Designing a minibinder against a HicA family toxin

The target is a bacterial HicA family toxin, the toxic half of a type II toxin-antitoxin system. Its site is a surface of beta strands and adjoining loops, met by the second and third helices of an 89-residue minibinder. Every structure and binding outcome here is computed, not measured.

Target sequence: MNPRKETIRLLEAHGFLLARHGGNHDIYFHPETRLTIPVKRHDFDEDDMRYILKEAKIDKNQMGKRKGKK

Starting binder: SSRRARRLFRRLDELGRELIRLIEEMKRSPDPERVNEEIYRIQDEIDRIINELKKLLGGRGKAVIDAIEDYFVKLTSESASIFYALIQQ

In silico complex, binder last:
Amino acid sequence: MNPRKETIRLLEAHGFLLARHGGNHDIYFHPETRLTIPVKRHDFDEDDMRYILKEAKIDKNQMGKRKGKK
Amino acid sequence: SSRRARRLFRRLDELGRELIRLIEEMKRSPDPERVNEEIYRIQDEIDRIINELKKLLGGRGKAVIDAIEDYFVKLTSESASIFYALIQQ
């Protein structure tokens, strides 16, 4: 599994939208919580994925049930 | 550092000031989508200059360039949050 592709899939499944497609980073935005998550385009590994999912408050075991609240 | 590197750092400073100005303009604009297009053009130039500095300085400039890139990533994230809040109204 490509960790960057998996991270993006999980972000989108949890309501994040691609807000900006940049040269070095993409910015994902959640309209309800207003969280922004920068996702680098290069040198992306499993540590990056773990950090992003924690920052986005995504639990792999529960999709959509925990909305990250406000 | 070379004369070219100093010129590129000065250009980044100019672009950073312009980006901040455009973000504030977007908050009060009747057409935030148009201002956001200008913001995107500024952000693209910033990305190009950062990439040029990485090539020019290699490892010698890494700590400084990384800090600058992190700053602009955070500013870009704030800009995106503001834009989407504006168009959701």

On binder helix 2, D44 and D47 form salt bridges with target R20, Q43 hydrogen-bonds to that arginine, and N51 hydrogen-bonds to target N24. Helix 3 lies across target A19, H25, I27, F29 and P38. Throughout, the residues named from 17 to 38 belong to the target, and those from 40 upward to the binder. Each mutant is compared with the parent sequence, the best design so far.

1. Problem: Binder A80, on helix 3, only grazes target A19 and I27. Will A80V let the binder engage the target more strongly? Solution: Yes, far more strongly in the prediction, and this mutant becomes the parent sequence. V80 rests against I27 and F29, although binder S81 loses its packing with F29. The extra methyl groups probably fill hydrophobic space that alanine leaves empty.

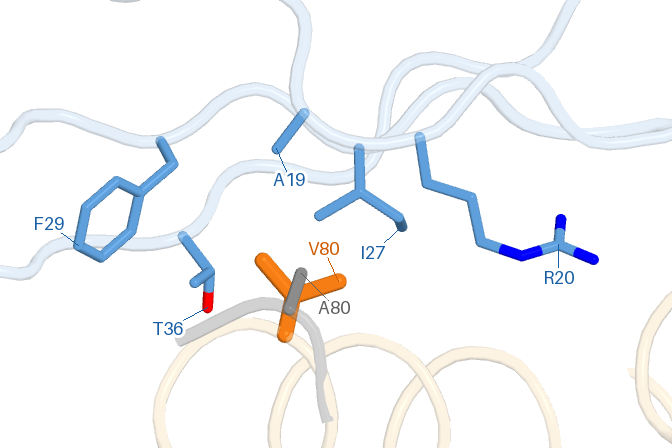
A80V, with the old side chain gray, the new one orange, and target A19, R20, I27, F29 and T36 blue. Dashes in these pictures mark polar contacts in a single prediction; some don't hold up in repeat predictions, and the text doesn't count them.

2. Problem: Binder Y40, on helix 2, hydrogen-bonds to the backbone of target A19 and leans on R20, while V73, on helix 3, sits against target H25 and P38. Does Y40F+V73L make the association less stable? Solution: Yes, the modelled association becomes less stable. F40 keeps the R20 contact without the hydrogen bond, L73 keeps its partners, and binder Y84 leaves A19. This mutant alone cannot tell us which replacement is responsible.

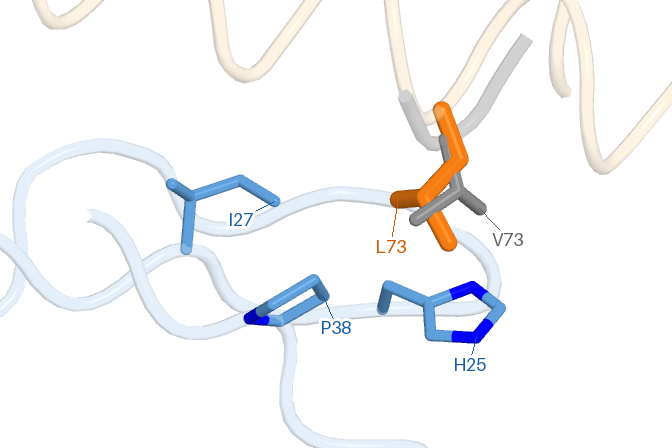
V73L beside target H25, I27 and P38.

3. Problem: Binder S81, on helix 3, lightly brushes target F29, R34 and T36. Is S81T an improvement or a regression? Solution: Neither; predicted binding is on par, and serine stays. Threonine makes the same faint contacts, so its added methyl apparently finds little to bury against.

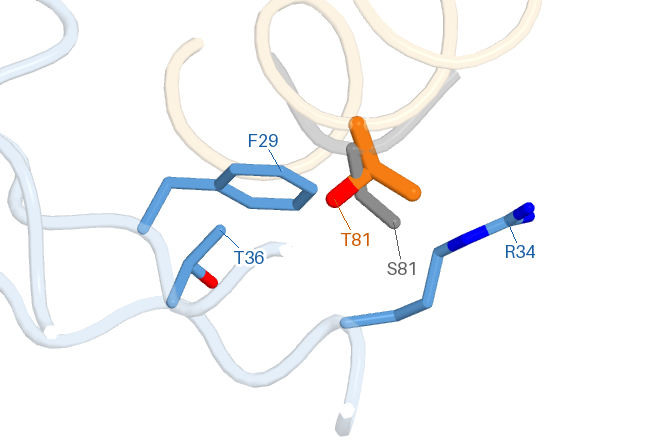
S81T near target F29, R34 and T36.

4. Problem: Binder V73 nestles against target H25 and P38. So if I introduce V73Y, does binding go down? Solution: Yes, predicted binding drops sharply. The mutant cannot be placed reliably on the target, leaving no new contacts to read. Tyrosine is plausibly too large for the space valine occupies.

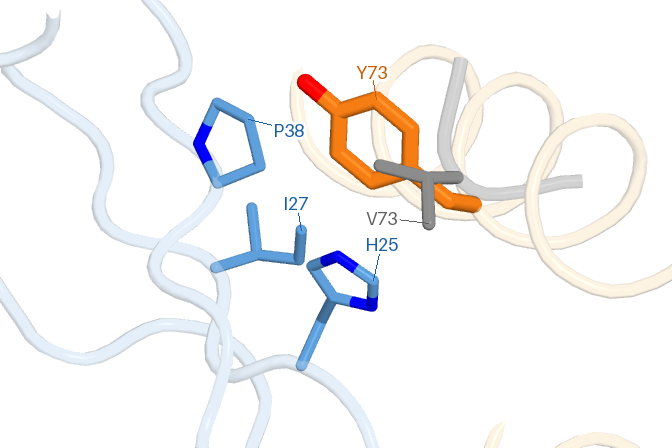
V73Y with target H25, I27 and P38.

5. Problem: Binder Y40 contacts target R20 and hydrogen-bonds to the A19 backbone. With Y40F alone, does the binder still hold on as well as before? Solution: Yes, it is expected to hold about as well, and the parent sequence stands. The hydrogen bond goes, the ring stays on R20, and binder V80 picks up A19. That bond seems dispensable, which points to V73L as the likelier trouble in mutant 2.

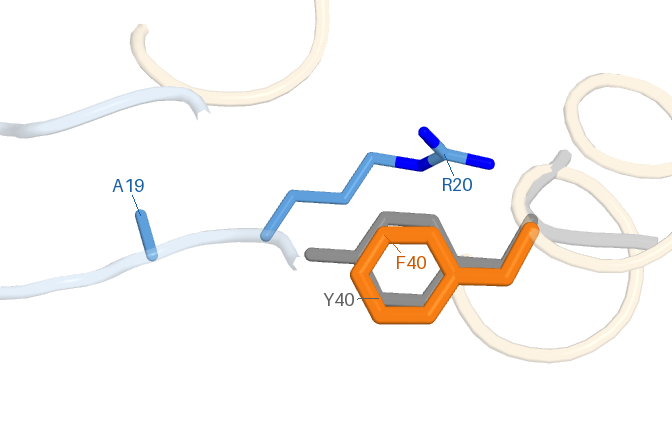
Y40F beside target A19 and R20.

6. Problem: Binder S81 scarcely reaches target F29, R34 and T36. Will S81D let the binder engage more strongly? Solution: No, about as strongly in the model, so it is not kept. D81 packs against F29 and forms a salt bridge with R34. The cost of taking water away from the charges may cancel their attraction.

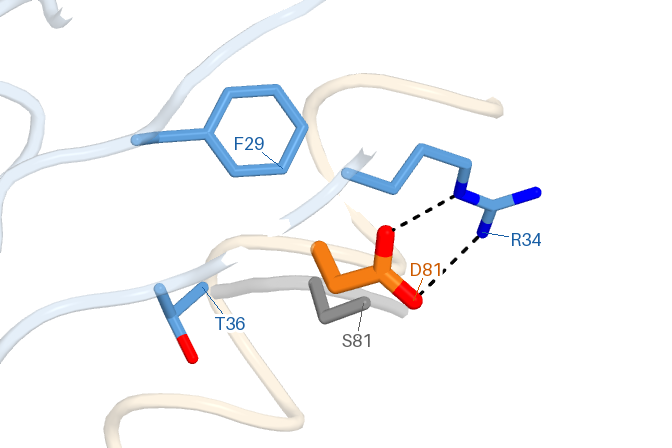
S81D among target F29, R34 and T36.

7. Problem: Binder Y40 meets target A19 and R20, and V80 meets target I27 and F29. Does Y40R+V80T make the association less stable? Solution: Yes, its computed stability falls. R40 hardly contacts R20, and T80 keeps I27 but loses F29. A positive charge near an arginine could hurt, as could a hydroxyl in a hydrophobic patch, and we cannot separate the two.

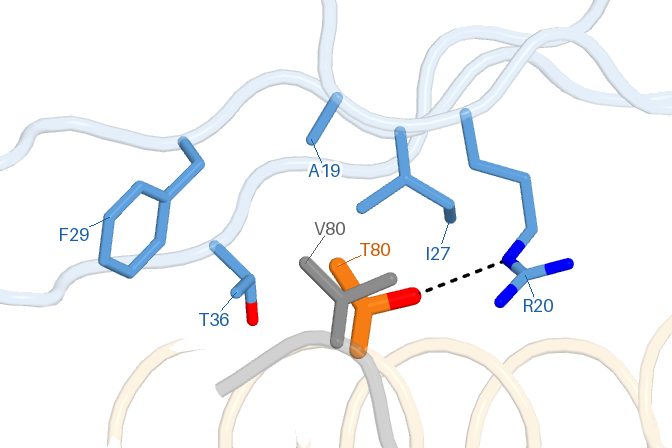
V80T facing target A19, I27 and F29.

8. Problem: Binder S81 has only glancing contact with target F29, R34 and T36. Is the larger, nonpolar S81L an improvement or a regression? Solution: Neither; it is predicted to perform on par, and serine remains. L81 lies against R34, and binder V80 gains A19. With threonine, aspartate and leucine all tolerated, this position appears to contribute little.

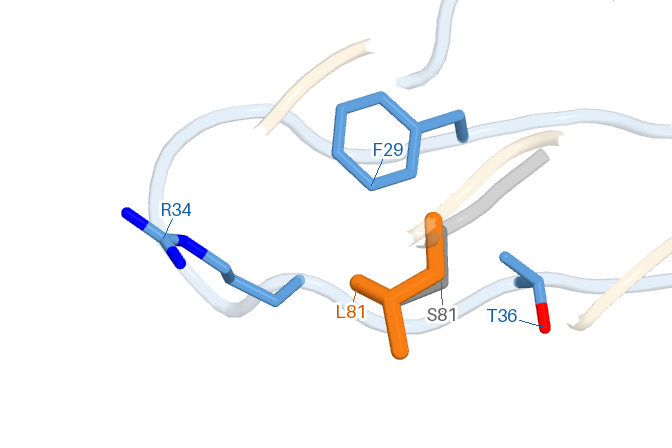
S81L alongside target F29, R34 and T36.

9. Problem: On helix 3, binder E69 hydrogen-bonds to target N24, and T76 rests on target I27. If I introduce E69R+T76V, does binding go down? Solution: Yes, modelled binding drops. R69 lies against N24 and H25, and V76 contacts R20 instead of I27. Binder D47 and Q88 gain hydrogen bonds to N24 and R34 respectively, but the D44–R20 salt bridge and N51–N24 hydrogen bond disappear. Disturbing this polar network may be the cost, though neither replacement can be singled out.

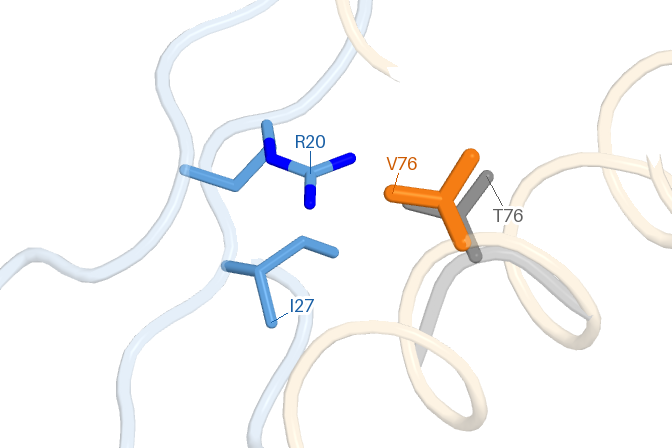
T76V near target R20 and I27.

10. Problem: Binder Q88, near the end of helix 3, skims target F29 and P31. Does the Q88D mutant hold on as well as before? Solution: Yes, just as well by prediction, and the parent sequence is unchanged. D88 forms a salt bridge with target R34. As with S81D, pairing a charge with this arginine seems to bring no net benefit.

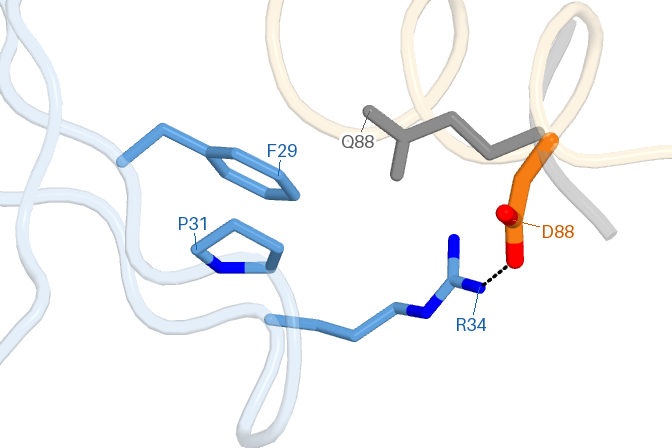
Q88D with target F29, P31 and R34.

11. Problem: Binder V80 presses on target I27 and F29, while A85, further along helix 3, just brushes target R34. Will V80L+A85Q let the binder engage more strongly? Solution: No, predicted engagement is far weaker. L80 contacts A19 in place of I27 and F29, Q85 meets R34, and binder Y40 loses its packing with R20. Leucine may not fit where valine does, but A85Q could share the blame.

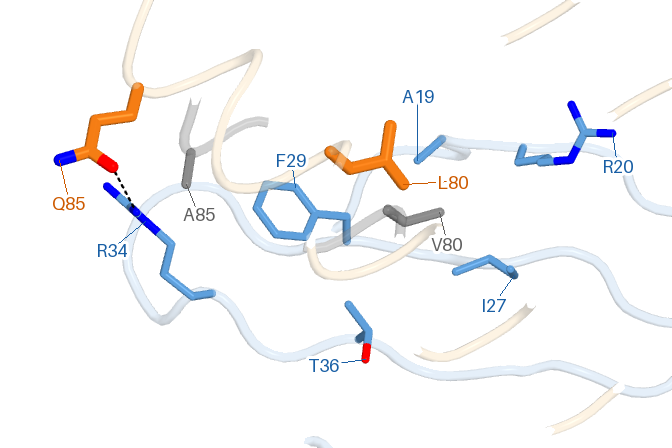
V80L+A85Q opposite target A19, I27, F29 and R34.

12. Problem: Binder S77, on helix 3, makes marginal contact with target I27, T36 and P38. Does S77V make the association less stable? Solution: No, the predicted association becomes more stable, and S77V joins the parent sequence. V77 settles against T36 and P38, binder V80 gains T36, and binder Q88 hydrogen-bonds to R34 and the P31 backbone. Valine probably extends the nonpolar stripe between binder V73 and V80, each about a helical turn away.

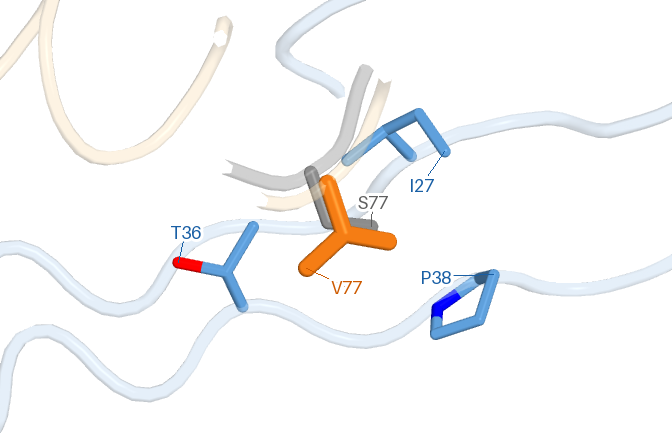
S77V beside target I27, T36 and P38.

13. Problem: Binder E69 now touches target H25 as well as hydrogen-bonding to N24. Is E69S an improvement or a regression? Solution: Neither; computed binding is on par, and glutamate stays. S69 only grazes H25, while new hydrogen bonds link binder D47 to N24 and the binder Y40 backbone to R20. These may compensate, or the glutamate's contacts may be worth little.

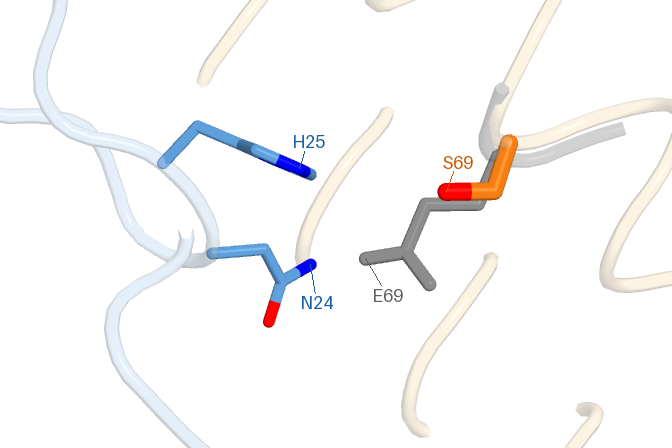
E69S near target N24 and H25.

14. Problem: Binder V80 now sits on target I27 and T36, and A85 scarcely meets target R34. So if I introduce V80Q+A85Y, does binding go down? Solution: Yes, it is predicted to drop steeply. Q80 retains only I27, Y85 lies against R34, and binder S81 hydrogen-bonds to T36. Burying a polar amide at position 80 is a plausible cost, although the tyrosine's effect is not isolated.

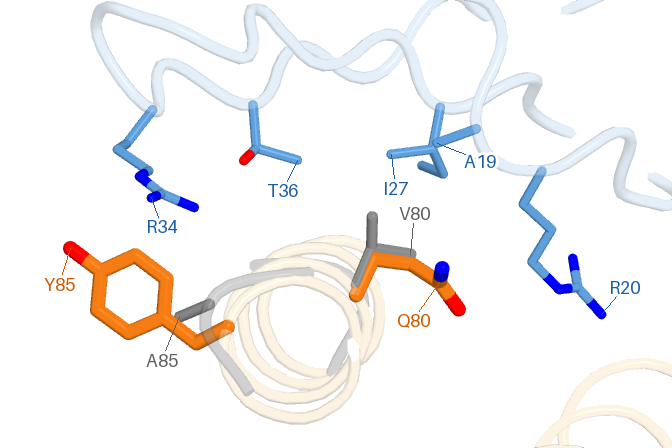
V80Q+A85Y with target I27, R34 and T36.

15. Problem: Take binder V80 by itself, against target I27 and T36. Does the V80W mutant still hold on as well? Solution: No, it holds on far less well in the model. W80 contacts A19 and F29 instead, binder Y84 loses A19, and binder Q88 loses its hydrogen bonds to P31 and R34. The large ring probably crowds the interface, so being hydrophobic is not enough.

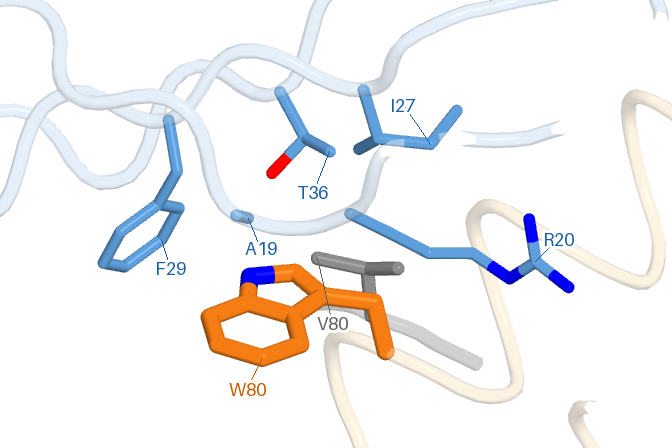
V80W among target A19, I27, F29 and T36.

16. Problem: Binder Y40 leans on target R20, while Q88 touches target F29 and hydrogen-bonds to R34 and the P31 backbone. Will Y40E+Q88F let the binder engage more strongly? Solution: Yes, more strongly by prediction, and both replacements enter the parent sequence. E40 hardly touches R20, F88 covers L17, F29 and P31, and binder S81 and A85 gain packing with T36 and R34 respectively. The ring may bury a hydrophobic patch and the glutamate may attract R20 from a distance, but we cannot divide the credit.

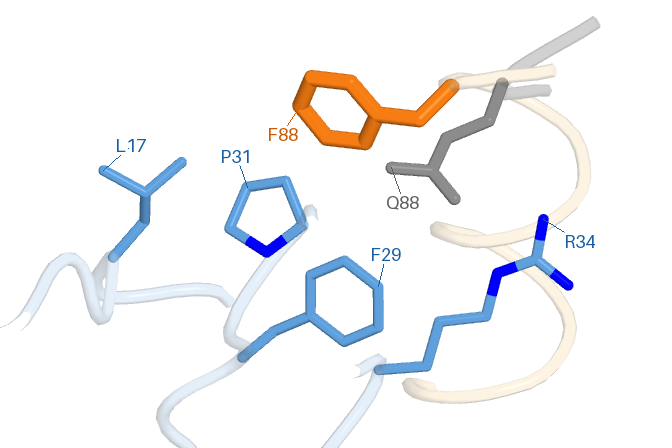
Q88F beside target L17, F29, P31 and R34.

17. Problem: Binder E69 hydrogen-bonds to target N24 and rests on H25, while E78, also on helix 3, has no consistent target contact. Does E69D+E78L make the association less stable? Solution: Yes, it is computed to be less stable. D69 only brushes N24 and H25, and L78 still has no steady partner. Since E69S gives up similar contacts harmlessly, the contacts do not explain this result.

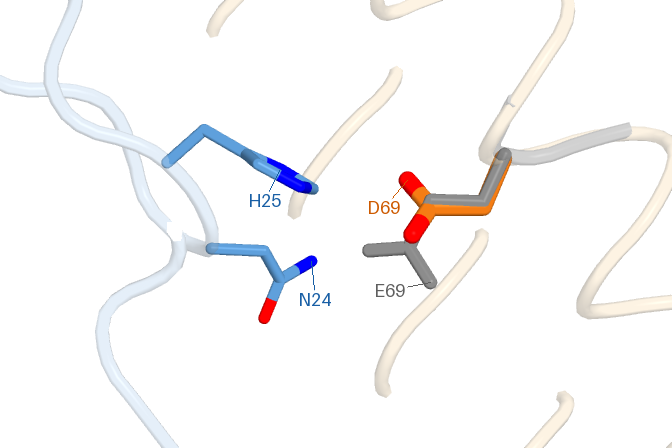
E69D with target N24 and H25.

18. Problem: Binder E40 makes only slight contact with target R20. Is E40F an improvement or a regression? Solution: A large regression in predicted binding. F40 packs against R20, but binder V80 loses R20, S81 loses T36, and Y84 loses a hydrogen bond to the A19 backbone. Negative charge near R20 may suit this position better than a ring does. Because phenylalanine matches tyrosine in mutant 5, this also suggests that Y40E contributes to the gain in mutant 16.

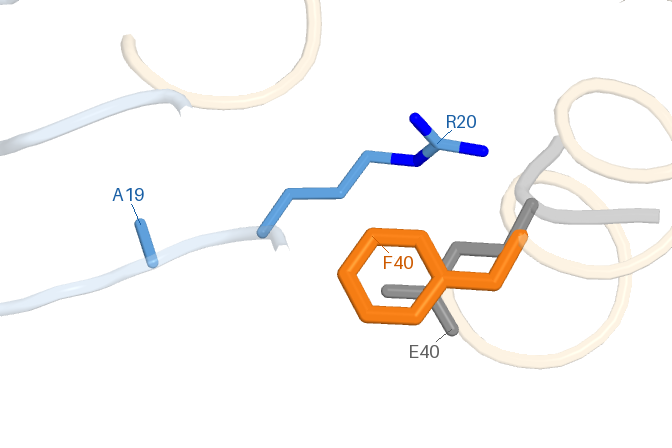
E40F near target A19 and R20.

19. Problem: Binder V73 contacts target H25 and P38. If I introduce V73A, does binding go down? Solution: Yes, predicted binding drops a long way. A73 keeps H25 but loses P38. Binder E40 gains packing and a backbone hydrogen bond with R20, D47 trades its R20 salt bridge for a hydrogen bond to N24, and N51 and E69 lose their bonds to N24. Alanine seems too small here, just as tyrosine and probably leucine are too large.

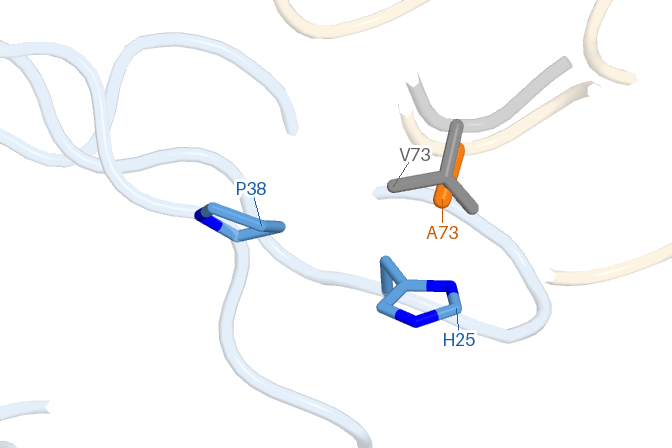
V73A beside target H25 and P38.

The best design overall is mutant 16, carrying Y40E+S77V+V80 and Q88F, with V80 inherited from A80V. It is predicted to bind far better than the starting binder, and its interface is modelled with confidence.

Final binder: SSRRARRLFRRLDELGRELIRLIEEMKRSPDPERVNEEIERIQDEIDRIINELKKLLGGRGKAVIDAIEDYFVKLTVESVSIFYALIFQ

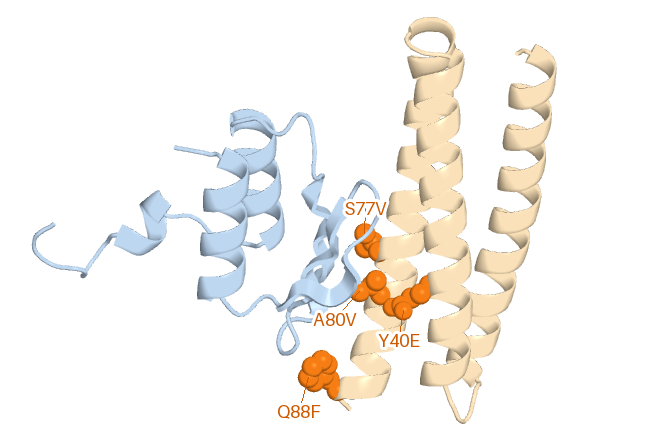
The final complex, with the target pale blue, the binder pale orange, and the side chains changed from the start as orange spheres.

What does this target want from a binder? The predictions favor a stripe of compact, branched hydrophobic side chains on helix 3, with valines at 73, 77 and 80 covering target H25, I27, T36 and P38. At 73 and 80 they disfavor both alanine and large aromatic rings. Leucine at either position, and polar residues at 80, also fare poorly, though only paired replacements test them.

Around that stripe, the favored design sets binder Y84 against target A19 and F29, surrounds target R20 with Q43, D44 and D47, and offers N51 to target N24. The predictions also favor glutamate at 40 together with phenylalanine at 88, which covers target L17, F29 and P31; in that setting, avoid phenylalanine at 40. Binder position 81 tolerates varied side chains and 69 accepts serine, while added salt bridges to target R34 bring no predicted gain.